Target, a CheC-like domain protein from Pseudomonadota: MSLTQINPLTDDQRDALQELTNIAMGQAGSSLAMLLDAFVDLSVPRIRVVEVVELPATLADLVGKNILVSAVRQSFQGYLRGEAIIIFGEPGSHALADLMGYEGDLGESSQAELLLDVANILSGACLGGMMEQIRNFTETHGPADLSFSMPSIMARDVPAAQIIDPKKVQWTHSLLLEVNFTIKDRNFVAHLTMLMPEDGIEKIRGIVDEFIAAI

Starting binder, a nanobody: QVQLVESGGGLVQAGGSLRLSCAASGRTSSLAYMGWFRRAPGKEREFVATIDSSYGNKFYTDSVKGRFTISRDHAKNTVSLQMNSLRPEDTAVYYCAAQTKALSEFRPENYDYWGQGTRVTVSA

Predicted starting complex, target first:
Amino acid sequence: MSLTQINPLTDDQRDALQELTNIAMGQAGSSLAMLLDAFVDLSVPRIRVVEVVELPATLADLVGKNILVSAVRQSFQGYLRGEAIIIFGEPGSHALADLMGYEGDLGESSQAELLLDVANILSGACLGGMMEQIRNFTETHGPADLSFSMPSIMARDVPAAQIIDPKKVQWTHSLLLEVNFTIKDRNFVAHLTMLMPEDGIEKIRGIVDEFIAAI
Amino acid sequence: QVQLVESGGGLVQAGGSLRLSCAASGRTSSLAYMGWFRRAPGKEREFVATIDSSYGNKFYTDSVKGRFTISRDHAKNTVSLQMNSLRPEDTAVYYCAAQTKALSEFRPENYDYWGQGTRVTVSA
Repeated sequence: MSLTQINPLTDDQRDALQELTNIAMGQAGSSLAMLLDAFVDLSVPRIRVVEVVELPATLADLVGKNILVSAVRQSFQGYLRGEAIIIFGEPGSHALADLMGYEGDLGESSQAELLLDVANILSGACLGGMMEQIRNFTETHGPADLSFSMPSIMARDVPAAQIIDPKKVQWTHSLLLEVNFTIKDRNFVAHLTMLMPEDGIEKIRGIVDEFIAAI
Repeated sequence: QVQLVESGGGLVQAGGSLRLSCAASGRTSSLAYMGWFRRAPGKEREFVATIDSSYGNKFYTDSVKGRFTISRDHAKNTVSLQMNSLRPEDTAVYYCAAQTKALSEFRPENYDYWGQGTRVTVSA
């Protein structure tokens, strides 16, 4: 067999990554709550190591199989590398416009701008918060910094299984980390997913092992 | 109540390097983002790079990623842009900009404070 199986995270490693993500998620939720002037509910992070060919089905399981979504992509690199994909359910752009104080119907370009804005804030705050936590317990002497590309629309109003084309992904396996943000009385849901390739999985494993040892 | 002053612009050959600097003065403790925009002749201002103060995240437009590096000195309230492997299409007036709200870093309308600009010319 030429395909090498990536070992899953141990229960302790998964728990540690979940804890690091929970702290960062709180920081991202606060940033979103301030932007929207609203109370934001956060999910417990869901973490999986998956084969890339299974990503479409995995995203559909996490987000919902029978809804249309829009997705924004924002690449990151540096201490960690990967893709942040922010997934908005319908009527996410309409609810978001209402929450941000826009009145009347928005055109497609204005709706896209709102999606890009929220996605960028969530990506930056969540991943920035994760790097801050890593800096607190690693013996790295330099900053654990990330660089981001501009966000871009991946898809508008498609089933979640159609967001990612596995044929266009050069990896075989991915760490998938998902958190959702909801404002229940405003019918708004956004999912922040972070995808990291094989070398990122091993780097995360090392990071969480250091976290476990420092307890 | 923040003032931004750019320096470091000039004329350089393609493939060369320049370092821009932006000094901030006044009520700088409220700044969430500091960064750089540019305006090429006959074009709109476009985002180049920004660094946030909360997390140290660096954001770059795609055309400069890998060639330009933004950095911030918190003690001196300065932001620098190291521009390597310069191309003629990098020719523009470069503006330092800062915002107090942590809104989208790539939109010029979100920035509250602007410098007067420093000219960068890249000859073929």

The site on the target combines a helical surface, including E113, D117, N120 and the small residues G124, A125, G128 and G129, with the strand from L146 to S149 and the loop residues M150 and P151. The nanobody's CDR2 and adjoining framework lie along the strand and reach the small residues, while CDR3 faces the acidic side. Numbering is sequential along each chain and follows no antibody scheme.

All structures and outcomes here come from computation, and none has been measured in an experiment. Each mutant is made from and compared with the template, the best design so far, which is at first the starting nanobody.

## Mutant 1

Binder L103 grazes target L35, while binder S104 rests against target D117 and hydrogen-bonds to it. What do L103T and S104A do together?

They are predicted to weaken binding greatly, and the nanobody can no longer be placed reliably on the target. Alanine lacks the hydroxyl that suits an aspartate partner, and threonine offers less hydrophobic surface than leucine. Either loss could be responsible.

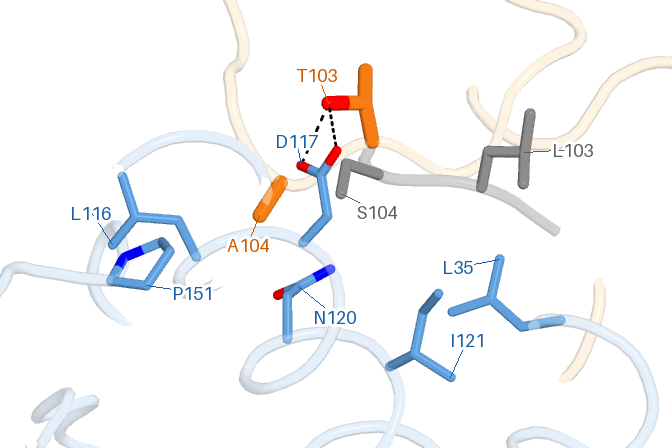
L103T and S104A near target L35 and D117, with old side chains in gray, new ones in orange and target residues in blue. Only one of the repeated predictions is pictured each time, with dashes for its possible hydrogen bonds; only those that persist from model to model count as bonds in the text.

## Mutant 2

The backbone of binder K58 hydrogen-bonds to that of target L146 and F148, and binder S104 bonds to target D117. How does the nanobody fare with K58N and S104W?

The pair is expected to hurt badly, and no dependable model of the complex emerges. Asparagine can in principle make the same backbone bonds, so suspicion falls on fitting tryptophan into a serine's space, although the two effects are not separated.

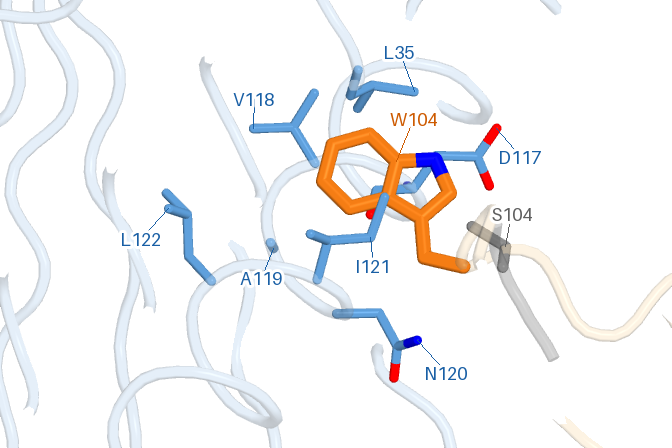
S104W laid onto the template's pose, beside target D117, N120 and I121.

## Mutant 3

Binder Y55 covers target A125, G128 and G129 and makes a backbone hydrogen bond to target R135. What happens when Y55V is combined with L103T, at the light contact with target L35?

Predicted binding becomes much weaker, and the nanobody's position is uncertain. Glycine and alanine leave a shallow surface on a helix that a broad ring can cover. Valine may be too short to do so, though L103T could also contribute.

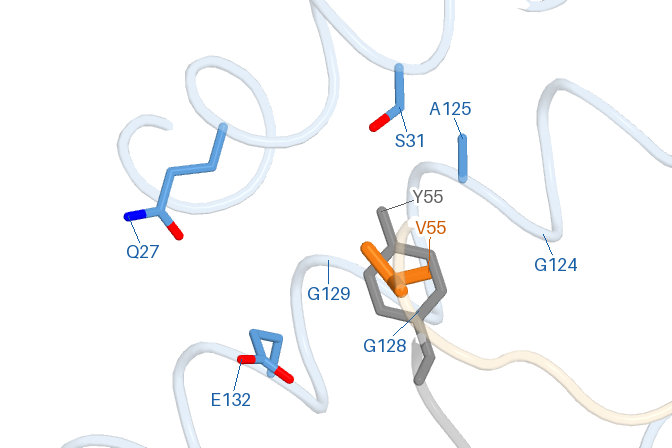
Y55V opposite target A125, G128 and G129.

## Mutant 4

Y55R replaces the binder's ring over target G128 and G129, and F59W enlarges the ring that leans on target F148. Does this help or hurt?

It is predicted to be very harmful, leaving no trustworthy contacts to inspect. A flexible, charged arginine may be a poor cover for the glycine patch, or tryptophan may crowd the target strand.

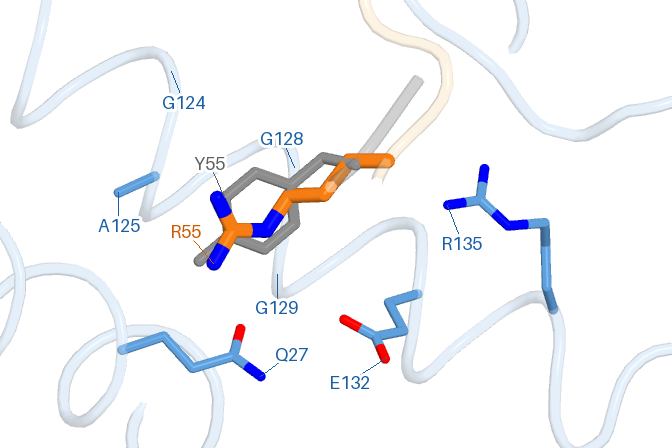
Y55R with target G128, G129, E132 and R135.

## Mutant 5

Binder F106 nestles among target L116, N120, M150 and P151, while binder Y55 lies on the target's glycine patch. What follows from Y55Q with F106H?

A large loss of binding is predicted, with no settled arrangement of the two proteins. Both substitutions put a smaller, more polar side chain where a six-membered ring packs, so the likely cost is nonpolar contact at one or both sites.

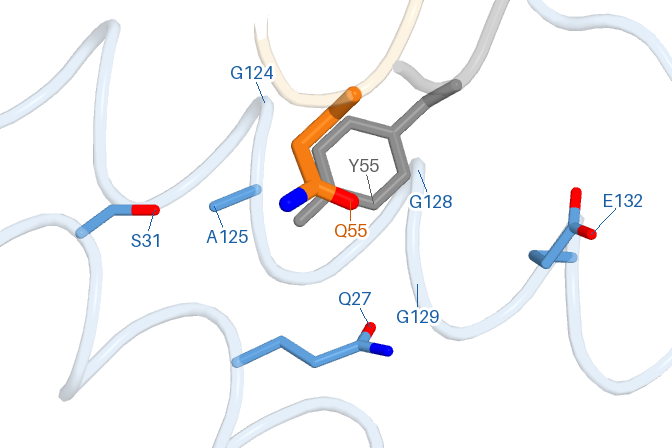
Y55Q beside target A125, G128 and G129.

## Mutant 6

Binder N57 hydrogen-bonds to the backbone of target G124 and touches target F148. Binder R107 forms salt bridges with target E113 and D117 and also bonds to the E113 backbone. How do N57F and R107Y compare?

They are expected to hurt severely, and the complex cannot be modelled with confidence. Phenylalanine cannot make asparagine's side-chain hydrogen bond, and tyrosine has no positive charge for the acidic residues. Either could explain the result.

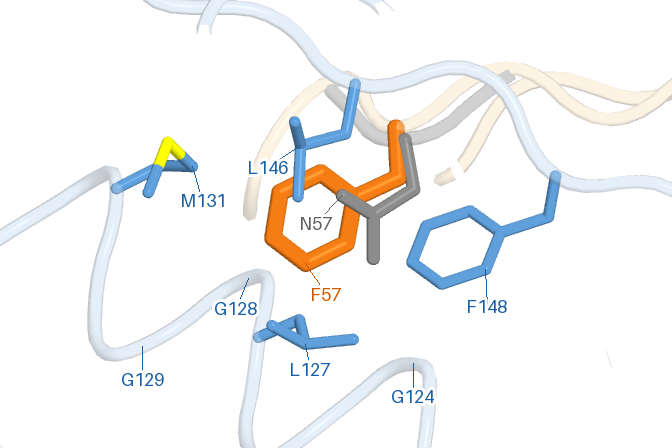
N57F superimposed on the template's pose, among target G124, L127 and F148.

## Mutant 7

Binder K58 pairs with the target strand through its backbone, and binder F106 sits against target L116, N120, M150 and P151. What is the effect of K58N with F106M?

The combination is predicted to weaken binding sharply and gives no reliable docking. Methionine is hydrophobic but may lack the flat, rigid shape this spot favors. K58N is also present in mutant 2, however, so it may carry a cost of its own.

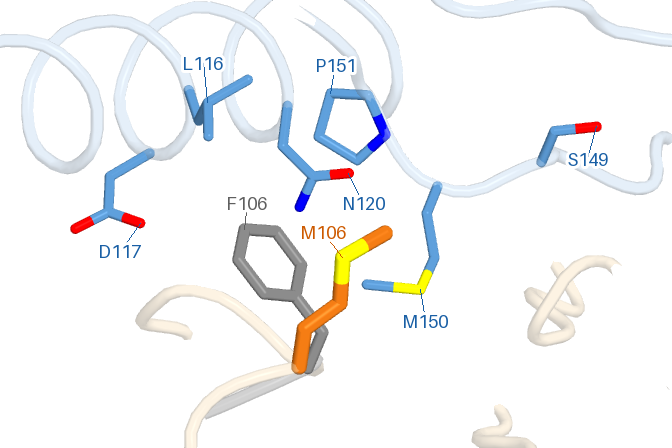
F106M placed on the template's pose, near target L116, N120, M150 and P151.

## Mutant 8

Binder K58 bonds to the backbone of target L146 and F148, and its neighbor F59 rests on that same phenylalanine. What do K58R and F59P do here?

They are predicted to be highly harmful, and the binding geometry is left unresolved. Arginine keeps lysine's charge, whereas proline removes a ring contact and restricts the backbone. Distortion of the paired strand by proline is therefore the likelier cause, though it is not tested alone.

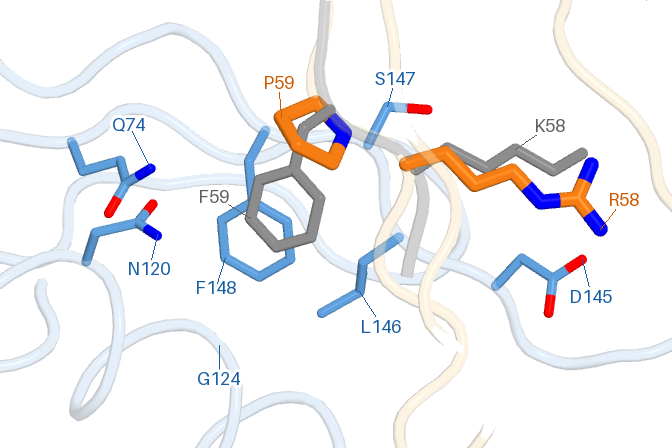
K58R and F59P overlaid on the template's pose, along target L146, S147 and F148.

## Mutant 9

Binder E105 hydrogen-bonds to target N120. What does E105Q, which exchanges an acid for an amide of similar size, do to binding?

It is predicted to strengthen binding, and this mutant becomes the template. Q105 keeps the bond to target N120, while binder R107 stops packing against target E113. These contacts do not explain the gain. A reasonable inference is that removing a negative charge eases repulsion from target E113 and D117.

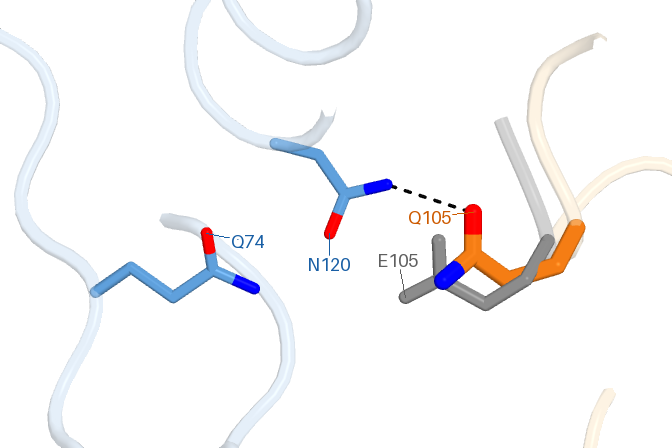
E105Q beside target Q74 and N120.

## Mutant 10

In the new template, binder Y55 lies on target G128 and G129. Does it matter if Y55F removes its hydroxyl?

The substitution is predicted to be harmless but brings no clear gain, so the template keeps tyrosine. F55 covers the same glycines, touches target E132 and makes a backbone hydrogen bond to target R135. The ring seems to matter more than the hydroxyl.

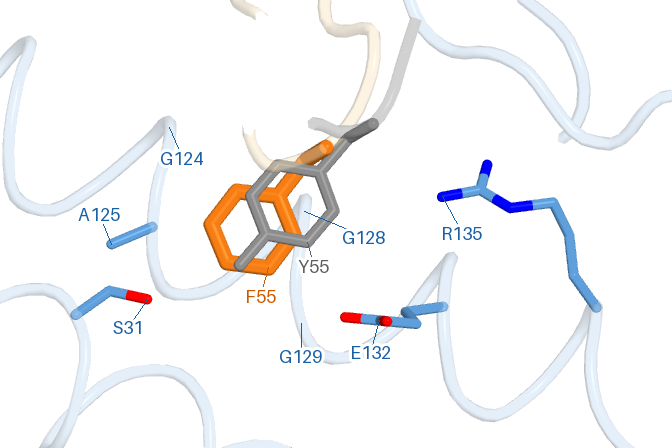
Y55F with target G128, G129, E132 and R135.

## Mutant 11

Binder F106 now contacts target N120, M150 and P151. What happens when F106Y adds a hydroxyl to this ring?

It is expected to hurt. Y106 retains those contacts and even gains hydrogen bonds to the side chain and backbone of target D117, so the contacts alone do not account for the loss. Perhaps the new bonds fail to repay the cost of stripping water from the polar groups.

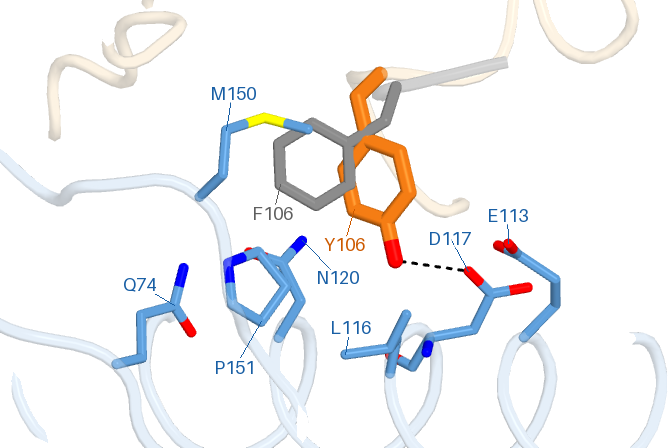
F106Y among target D117, N120, M150 and P151.

## Mutant 12

Binder S104 both touches and hydrogen-bonds to target D117. How does the longer, nonpolar side chain of S104M fare?

Weaker binding is predicted. M104 lies against target D117 and N120, but the hydrogen bond is gone. This suggests that a small hydroxyl-bearing residue serves the aspartate better than added hydrophobic contact does.

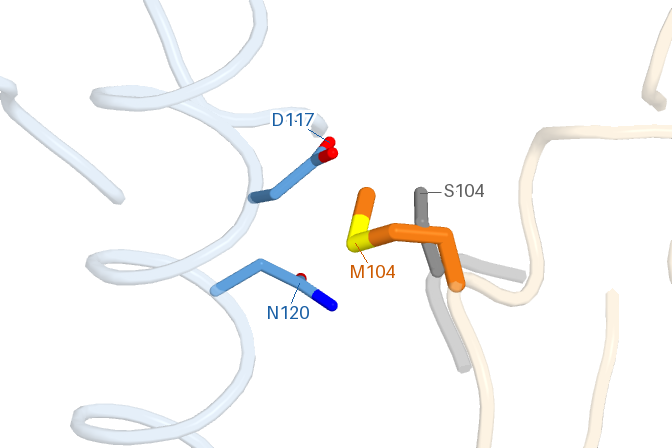
S104M beside target D117 and N120.

## Mutant 13

Binder Y55 covers target G128 and G129, and binder F106 meets target N120, M150 and P151. What comes of Y55L with F106N?

Together they are predicted to be very harmful. L55 touches target A125 instead of the glycines, and N106 keeps only target M150. Binder K58 also loses its backbone bond to target L146 and its contact with target S147. Removing both rings appears to loosen the strand pairing too, though the share of each is unknown.

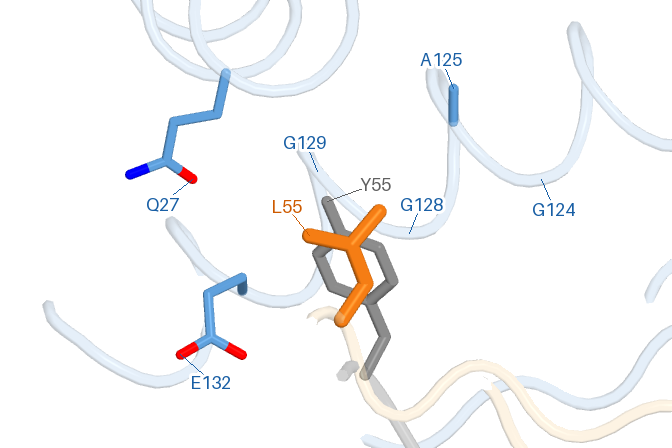
Y55L near target A125, G128 and G129.

## Mutant 14

Binder N57 bonds to the backbone of target G124, while binder F106 rests on target N120, M150 and P151. What do the hydrophobic substitutions N57F and F106I achieve?

They are expected to hurt greatly, and no convincing bound position is found. As in mutant 6, phenylalanine at position 57 may deprive the target backbone of a polar partner. Branched isoleucine may also fit poorly in place of a flat ring.

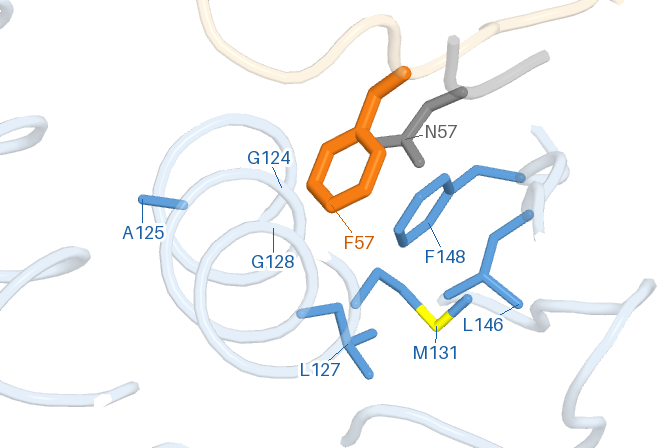
N57F with target G124, L127, L146 and F148.

## Mutant 15

Binder Y55 sits over target G128 and G129, whereas binder Q99 has no consistent contact with the target. What is the result of Y55W with Q99A?

The pair is predicted to be helpful, and both substitutions join E105Q in the template. W55 spreads across target A28, S31, A125, G128, G129 and E132, with a backbone hydrogen bond to target R135. Binder L103 gains contact with target M100, and binder R107 gains a hydrogen bond to target Y102.

The larger ring plausibly covers the shallow patch more fully. A99 still makes no steady contact, but it could influence the shape of CDR3, so the gain belongs to the pair.

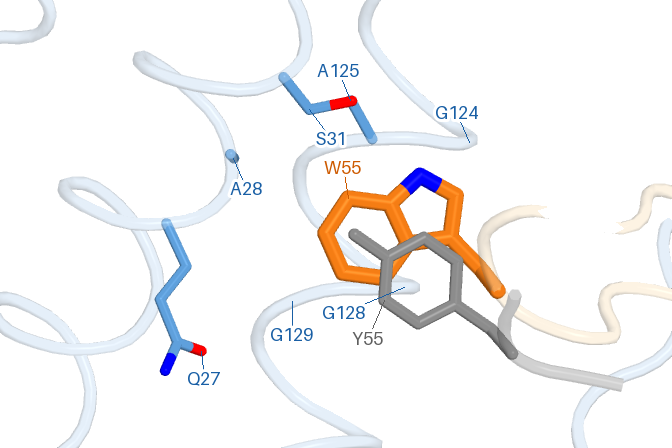
Y55W with target A28, S31, A125, G128 and G129.

## Mutant 16

Binder S104 still hydrogen-bonds to target D117 in this template. What does S104D, another short polar side chain, do there?

It is predicted to weaken binding drastically, and the nanobody has no well-defined placement. The probable reason is that a hydrogen-bond donor gives way to a negative charge directly beside the target's own carboxylate.

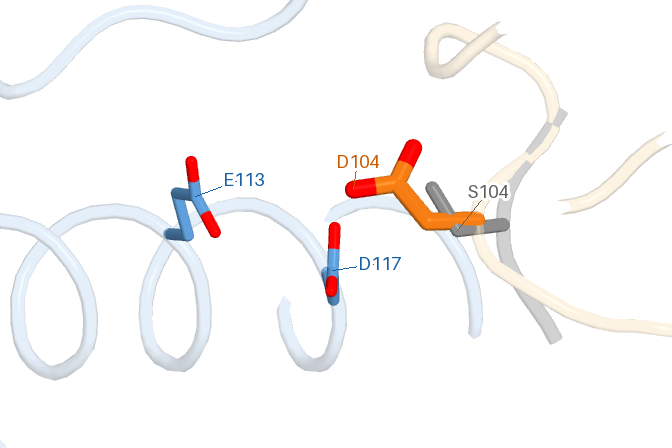
S104D laid onto the template's pose, near target E113 and D117.

## Mutant 17

Binder L103 lies against target L35 and M100. Binder R107 hydrogen-bonds to target Y102 and forms a salt bridge with target D117. How do L103D and R107E affect the design?

They are predicted to be severely harmful, and the modelled complex is too uncertain to read. Both are plausible causes: L103D puts a charge against nonpolar side chains, and R107E would turn attraction to target D117 into repulsion.

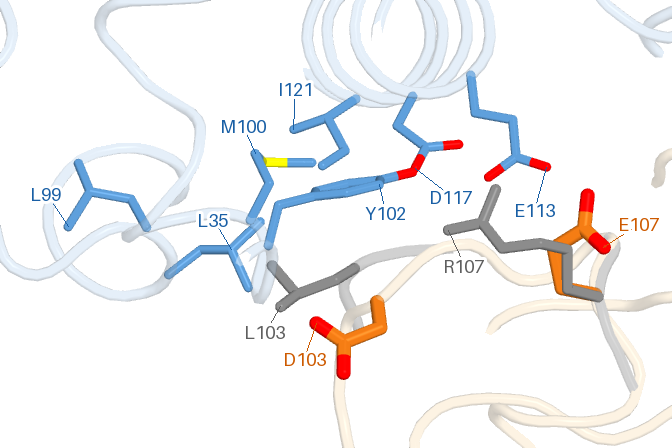
L103D and R107E on the template's pose, with target L35, M100, Y102 and D117.

## Mutant 18

Binder A102 touches target L35, and binder Q105 hydrogen-bonds to target N120. What happens when A102Y and Q105H place rings at both positions?

Much weaker binding is predicted. Y102 leaves target L35 and only brushes target G124 and A125, while H105 keeps the bond to target N120 and packs against it. Binder F106 gains contact with target L116, and binder R107 a salt bridge with target E113, but binder W55 and L103 lose target A28 and M100, respectively. The bulky tyrosine may shift the loops, although histidine cannot be cleared.

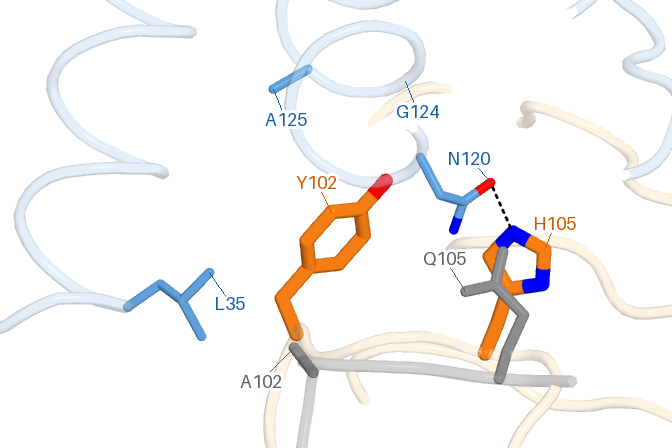
A102Y and Q105H near target L35, N120, G124 and A125.

## What this target wants

The best design is mutant 15, which carries Y55W, Q99A and E105Q and is predicted to bind far better than the start: QVQLVESGGGLVQAGGSLRLSCAASGRTSSLAYMGWFRRAPGKEREFVATIDSSWGNKFYTDSVKGRFTISRDHAKNTVSLQMNSLRPEDTAVYYCAAATKALSQFRPENYDYWGQGTRVTVSA

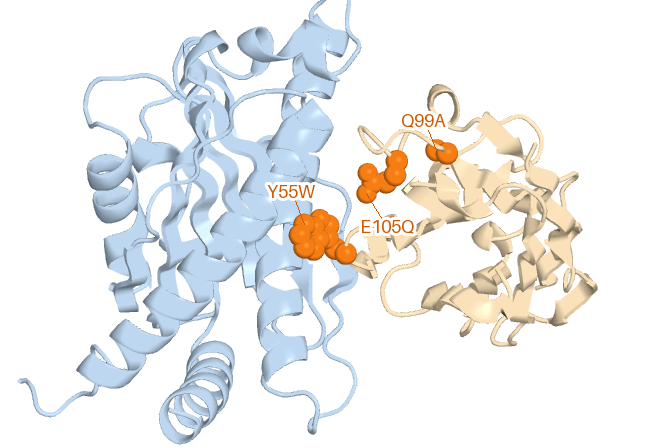
The whole complex, with the target in pale blue, the binder in pale orange and the side chains that differ from the start as orange spheres.

In and around the binder's CDR2, the predictions favor a broad aromatic ring at position 55 over target G128 and G129. Tyrosine and phenylalanine are about equal, and tryptophan, accompanied by A99, does best. The favored design also keeps N57 for the backbone of target G124, and K58, F59 and Y60 along the target strand, supported by framework F47 on target M150 and K65 at target Q77 and S149.

In CDR3, the predictions favor small A102 and hydrophobic L103 near target L35 and M100, the S104 hydroxyl and positive R107 at target D117, neutral Q105 at target N120, and the plain ring of F106 against target M150 and P151.

Single substitutions argue against negative charge at binder positions 104 and 105, methionine at 104 and an added hydroxyl at 106. With less certainty about each position, paired substitutions argue against losing the aromatic packing at 55 or 106, adding bulk at 57, 102 or 104, placing proline in the paired strand, and putting acids at 103 or 107.